An arginine stands on either side of a serine near the N-terminus of this target, an aldo/keto reductase from Streptomycetaceae. The first of the pair, long and positively charged, sits in the middle of a loop running from a short strand to a helix.

Target sequence: MRGPDPRVVLGLHRSRHERRLLTGALDLGVTALDTSTNYAGFRSHQILARTASDLLPKFTVSTKVGYFPGSDGAEHSLDPVWLKSAVEEAAKDLGREPDLVFLHNPEQSLREAVPYNKDLLAAACTALDDATAKGLCAAWGVAS

Starting design, a 65-residue minibinder: MSRSRRRLRVVYDPGSARVRVVAVEPDRHILKVKVRARDPEEAFRVIRELQERFPGVRIRVDVVL

Predicted structure:
Amino acid sequence: MRGPDPRVVLGLHRSRHERRLLTGALDLGVTALDTSTNYAGFRSHQILARTASDLLPKFTVSTKVGYFPGSDGAEHSLDPVWLKSAVEEAAKDLGREPDLVFLHNPEQSLREAVPYNKDLLAAACTALDDATAKGLCAAWGVAS
Amino acid sequence: MSRSRRRLRVVYDPGSARVRVVAVEPDRHILKVKVRARDPEEAFRVIRELQERFPGVRIRVDVVL
């Protein structure tokens, strides 16, 4: 029987976040869990903390920032203050620091920011660097 | 490094599971799978099959119940 299989990531896009999905994944050696702030109607982190707090330490946990609640559902932003706050809220809501935070679909805001898009991206990256330096996550990357 | 692992073709099935295979090379590619399942047990069978069929491939599985 195989032990941990770090090649496999369980993603929670459009998932009901059922506990038995997570326990079954661990039984298969799947120890990487990927979610996002906007999954499950912006409730993903709280659902995981409520139903699976004891399981989260067994996973490498990644999440994503960049989508925020808006008047018509979701709004995308690379505002560095919003991003930093989102990482803080993710750690608080999950009840643990995520191992990896992705900047989610940055092109959604960069398209509208031309010709200042390079400066906006640099500021967003700095916000994630700062959050990492403060220990709010272990690392960050980009997910498109 | 095997060329047979670089490219996989996946039949899109909108009725049961949406599976997308990204060309596979060690350390560079992720096989992305979306599994629409009646219950988690169907999803676990798919995950185990993927682990067995694609050794050495990074895999992301999104389970939709």

Every structure and outcome here comes from prediction, and none from a binding experiment. Each step changes the binder and is compared with the parent sequence, the best design so far. The starting design has no reliably modelled position on the target.

We begin with arginine 48 to glutamate in the binder's helix, valine 57 to aspartate in a loop, and aspartate 62 to glutamine in its third strand. Owing to these changes, the predicted complex weakens. Neither version docks convincingly, so contacts cannot explain it.

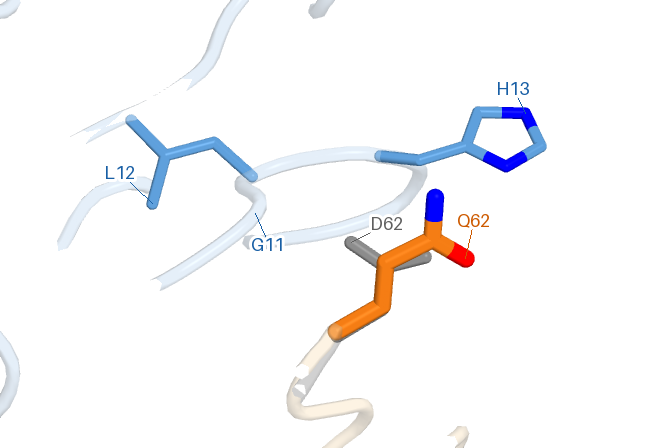
Aspartate 62 to glutamine near target Gly11, Leu12 and His13, with the old side chain gray, the new one orange and target residues blue. These views use one predicted model apiece and draw its polar contacts as dashes; the text goes by what most predictions agree on, which may be fewer bonds.

The next variant combines glutamate 52 to leucine in the helix with isoleucine 59 to tryptophan and arginine 60 to asparagine in the third strand. Here's the deal: it is predicted to bind worse. There is still no dependable interface to interpret.

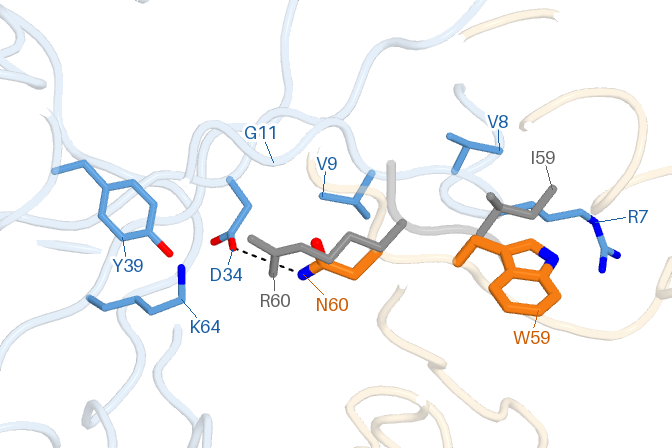
Arginine 60 to asparagine and isoleucine 59 to tryptophan, near target Arg7, Val9 and Asp34.

With arginine 58 to aspartate and aspartate 62 to leucine, both in that strand, predicted affinity sinks below the parent's. The binder's placement remains uncertain.

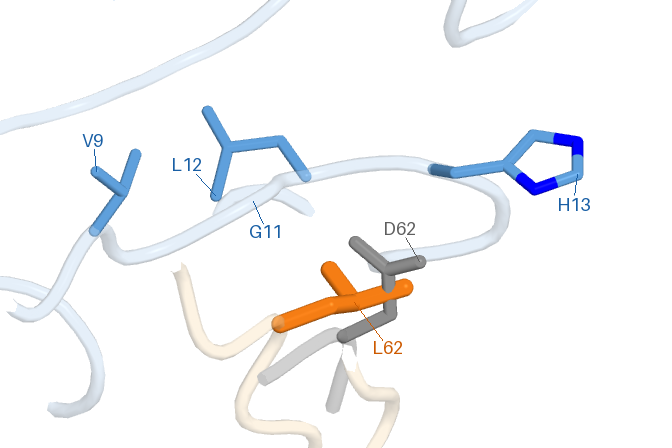
Aspartate 62 to leucine near target Val9, Gly11, Leu12 and His13.

Change: aspartate 62 to leucine, alone. Predicted hold on the target: looser. This hydrophobic replacement is unhelpful by itself, though without a credible complex we cannot say why.

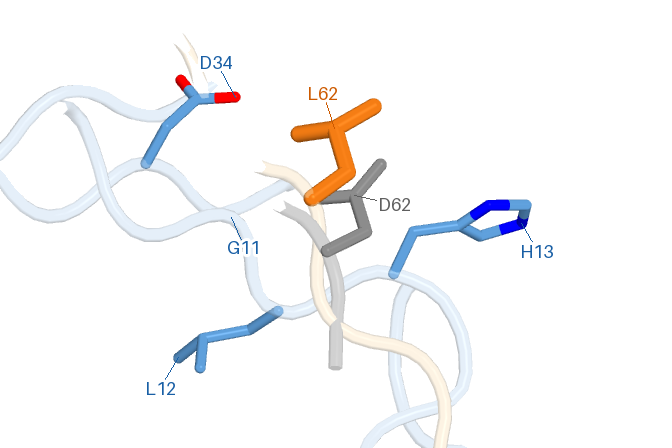
Aspartate 62 to leucine near target Gly11, Leu12, His13 and Asp34.

The variant with arginine 60 to tyrosine and leucine 65 to alanine is predicted to bind far better. A well-defined complex appears. Tyr60 lies against target Val9, Gly11 and Asp34 and hydrogen-bonds to the aspartate, while Ala65, at the binder's tip, rests on target Arg16. Tyrosine plausibly suits this spot because its ring can cover the surface left open by glycine while its hydroxyl reaches a carboxylate. We cannot divide the credit, and both changes enter the parent sequence.

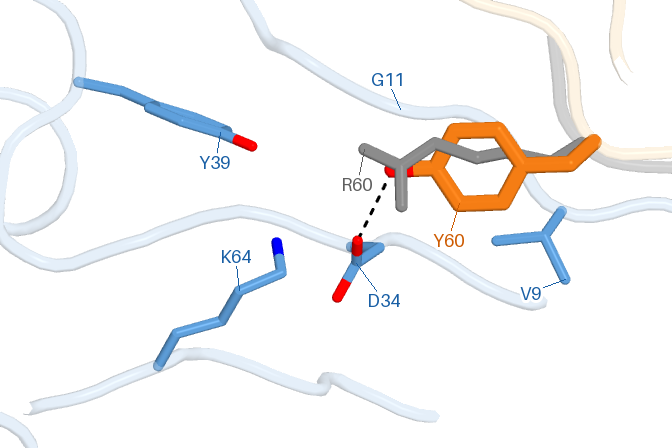
Arginine 60 to tyrosine near target Val9, Gly11 and Asp34.

Owing to alanine 17 to glycine, in a binder loop, the modelled complex weakens. Neither residue touches the target consistently, so any effect is presumably indirect, perhaps through glycine's flexibility.

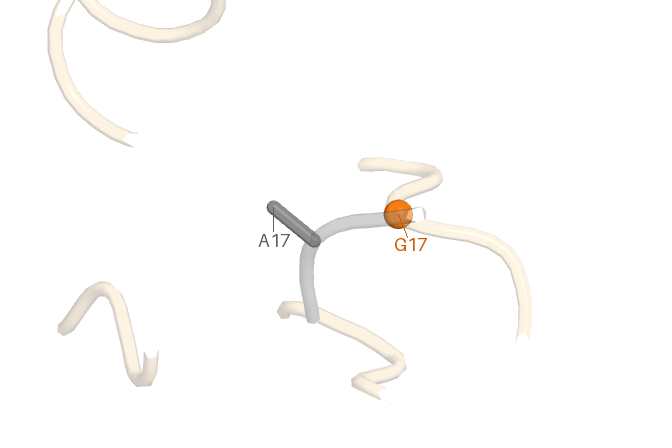
Alanine 17 to glycine, with no target residue close enough to draw.

Now take glutamine 51 to tyrosine, valine 57 to glutamate and valine 61 to leucine: the prediction is much worse binding. In the parent, helix residue Gln51 hydrogen-bonds to target Arg2, Asp5, Arg7 and the backbone of Leu28. The Val57 backbone bonds to target Arg7, and Val61 pairs backbone to backbone with target Val9 and Gly11. The variant has no reliable placement. Larger side chains may crowd this region, but no single change can be blamed.

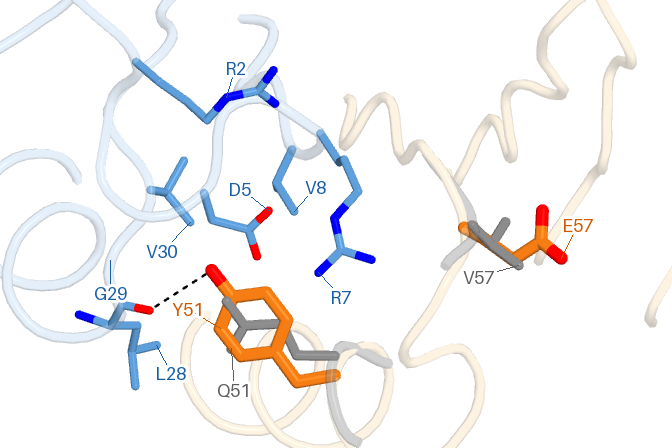
Glutamine 51 to tyrosine and valine 57 to glutamate, near target Arg2, Asp5, Arg7 and Leu28.

With phenylalanine 44 to leucine, predicted affinity rises above the parent's. Both side chains reach from the binder's helix to Leu21, Gly24 and Leu28 on the target's helix. The smaller leucine may let the helices settle together more comfortably: binder Pro40 gains contact with target Glu18, and binder Glu41 replaces Asp39 in a salt bridge to target Arg20. Leu44 is carried forward.

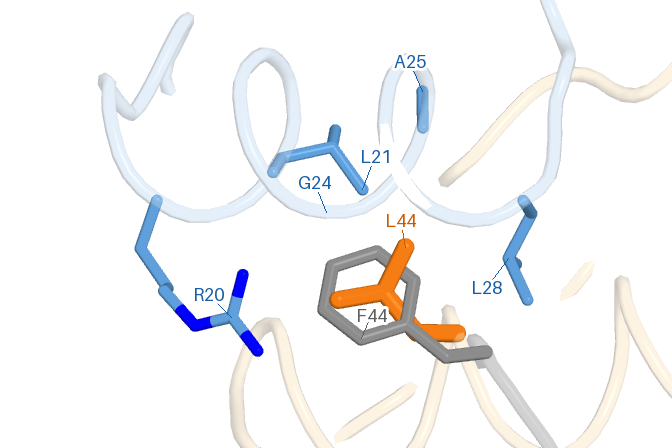
Phenylalanine 44 to leucine near target Leu21, Gly24 and Leu28.

Changes: glutamine 51 to alanine and, in the following loop, phenylalanine 54 to methionine. Predicted hold: far looser. Both positions keep their backbone bonds to target Arg7, and binder Leu44 even gains target Ala25. However, alanine cannot make glutamine's bonds to target Arg2, Asp5 and Leu28, and offers no packing in their place. That is a likely cost, although Met54 may contribute.

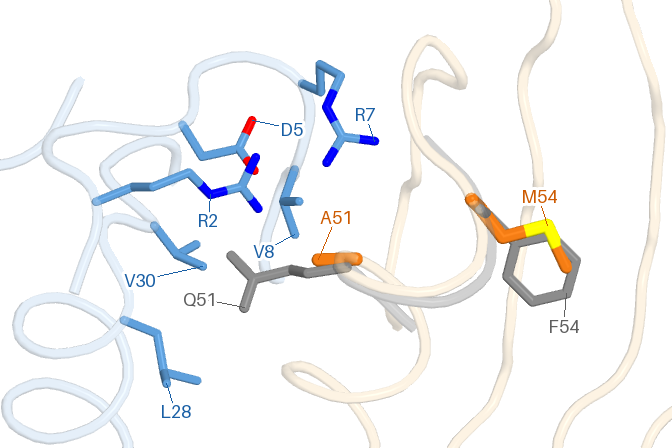
Glutamine 51 to alanine and phenylalanine 54 to methionine, near target Arg2, Asp5, Arg7 and Leu28.

The variant with isoleucine 47 to threonine, glutamate 52 to valine and alanine 65 to lysine is expected to bind far worse. Previously Ile47 touched target Leu28, Glu52 formed a salt bridge with target Arg2, and Ala65 met target Arg14 and Arg16. Now the docking is uncertain. Each change offers a possible reason: less hydrophobic surface, a lost charge pair, or a positive charge beside arginines.

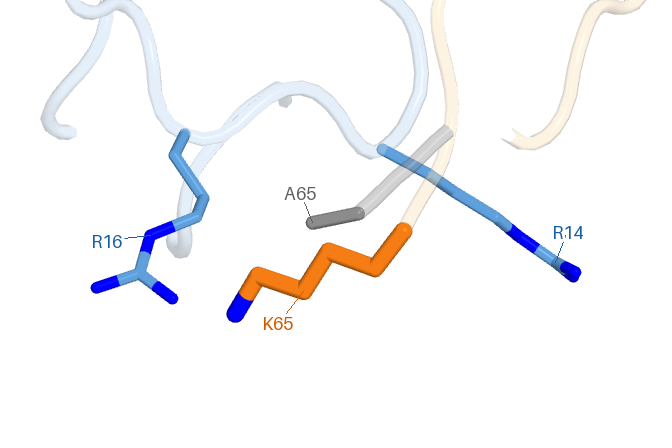
Alanine 65 to lysine near target Arg14 and Arg16.

With glutamine 51 to methionine and aspartate 62 to glutamate, the predicted complex holds about as before. Met51 gives up glutamine's side-chain hydrogen bonds but nestles against target Asp5, Val8, Leu28 and Val30. Glu62 touches target Gly11 as aspartate did, and binder Val61 gains target Leu10. Packing can apparently stand in for polar bonds at position 51. The parent sequence stays.

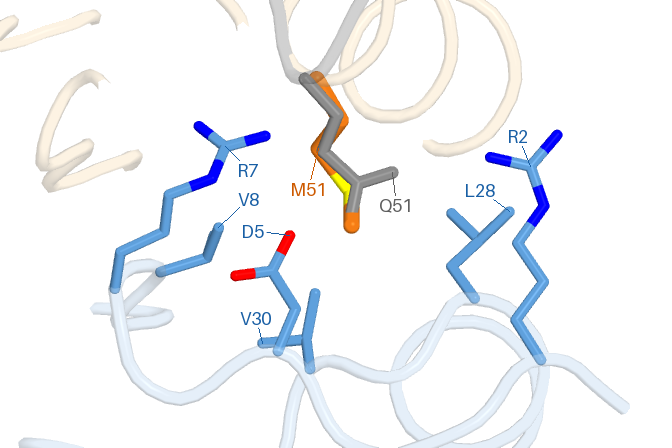
Glutamine 51 to methionine near target Asp5, Val8, Leu28 and Val30.

Here's the deal with proline 40 to phenylalanine plus arginine 58 to threonine: predicted binding is far worse. Pro40, early in the binder's helix, fits against target Glu18, Arg20 and Leu21. Phenylalanine loses Glu18, and binder Glu41 loses its salt bridge to Arg20. Position 58 only grazes target Arg7 either way, so the bulky ring is the likelier cause.

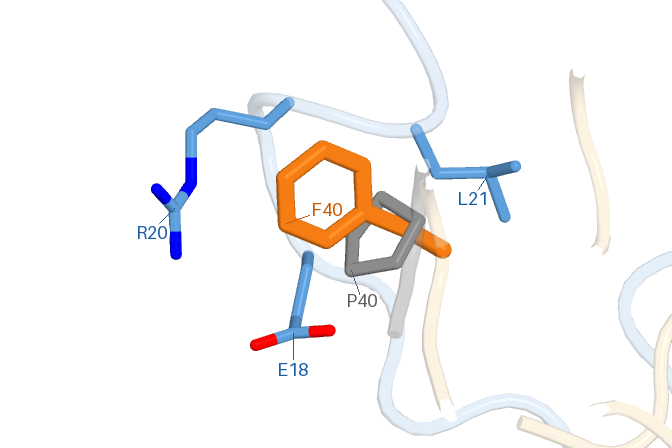
Proline 40 to phenylalanine near target Glu18, Arg20 and Leu21.

With valine 57 to histidine, valine 61 to alanine and valine 64 to glutamate, computed affinity rises above the parent's. Val64 hardly reached target Arg14, whereas Glu64 lies along it and forms a salt bridge. Ala61 preserves the strand pairing, which uses only backbone atoms. Binder Val63 gains packing on target Leu10 and a backbone bond with Gly11, and binder Leu44 reaches target Ala25. In exchange, binder positions 51, 54 and 57 lose their bonds to target Arg7, and Gln51 its bond to target Asp5. The new charge pair and closer strand fit plausibly outweigh these losses. All three changes join the parent sequence.

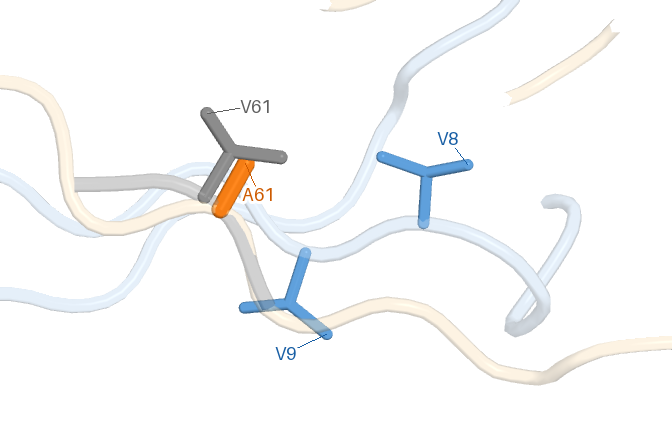
Valine 61 to alanine near target Val8 and Val9.

Changes: leucine 44 to lysine, histidine 57 to glutamine and glutamate 64 to tyrosine. Predicted hold: far looser. The complex is no longer well defined. His57 only brushed target Arg7, so suspicion falls on the others: lysine brings charge to the hydrophobic patch around target Leu21 and Leu28, and tyrosine cannot keep the salt bridge to target Arg14.

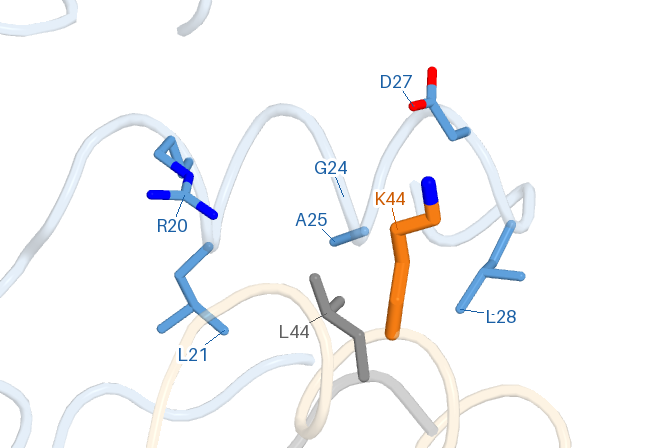
Leucine 44 to lysine near target Leu21, Gly24, Ala25 and Leu28.

The variant with arginine 38 to tyrosine and isoleucine 59 to tryptophan is predicted to bind worse. Loop position 38 keeps its backbone bond to target Arg16, and position 59 still pairs with target Arg7 and Val9 and touches Val8. Binder Gln51 and Arg58 even gain contacts, so the interface does not explain the decline.

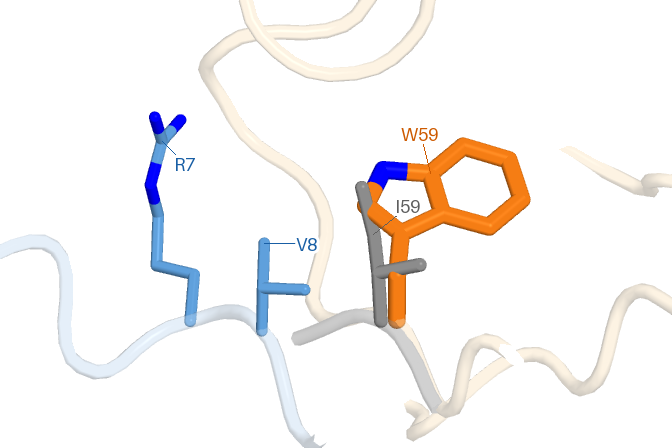
Isoleucine 59 to tryptophan near target Arg7 and Val8.

With proline 40 to serine and glutamate 52 to arginine, the modelled complex stays about as strong. Serine keeps target Arg20 and Leu21 and trades packing on Glu18 for a hydrogen bond, while binder Leu44 loses target Ala25. Position 52 now has no lasting contact in either form. A small residue seems sufficient at 40, and the parent sequence stays.

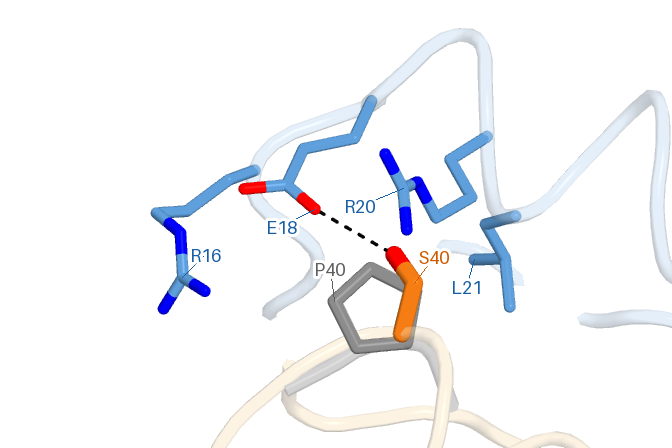
Proline 40 to serine near target Glu18, Arg20 and Leu21.

The best design overall carries Leu44, His57, Tyr60, Ala61, Glu64 and Ala65, and is predicted to bind far better than the start, with a well-defined interface.

Final sequence: MSRSRRRLRVVYDPGSARVRVVAVEPDRHILKVKVRARDPEEALRVIRELQERFPGHRIYADVEA

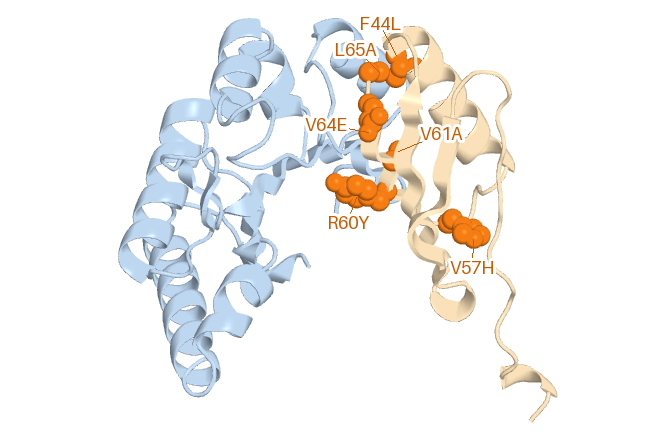
The final complex, with the target pale blue, the binder pale orange and side chains that differ from the start as orange spheres.

The predictions favor a binder that lays a strand along the target from Arg7 to Arg16 and a helix across target Leu21 to Leu28. On the strand, binder positions 59, 61, 63 and 65 supply backbone hydrogen bonds. The favored side chains are tyrosine at 60 for target Asp34, glutamate at 64 for target Arg14, and alanine at 61 and 65, although each arrived alongside other changes.

On the binder's helix, the models favor a small residue at 40, glutamate at 41 for target Arg20, leucine over phenylalanine at 44, and a hydrophobic residue at 47. Position 51 suits a long, unbranched side chain, glutamine or methionine, that reaches target Val8 and Leu28. They disfavor glycine at 17 and, on less direct evidence from combined changes, large rings at 40, 51 and 59, alanine at 51, lysine at 44 or 65, and losing the negative charge at 64.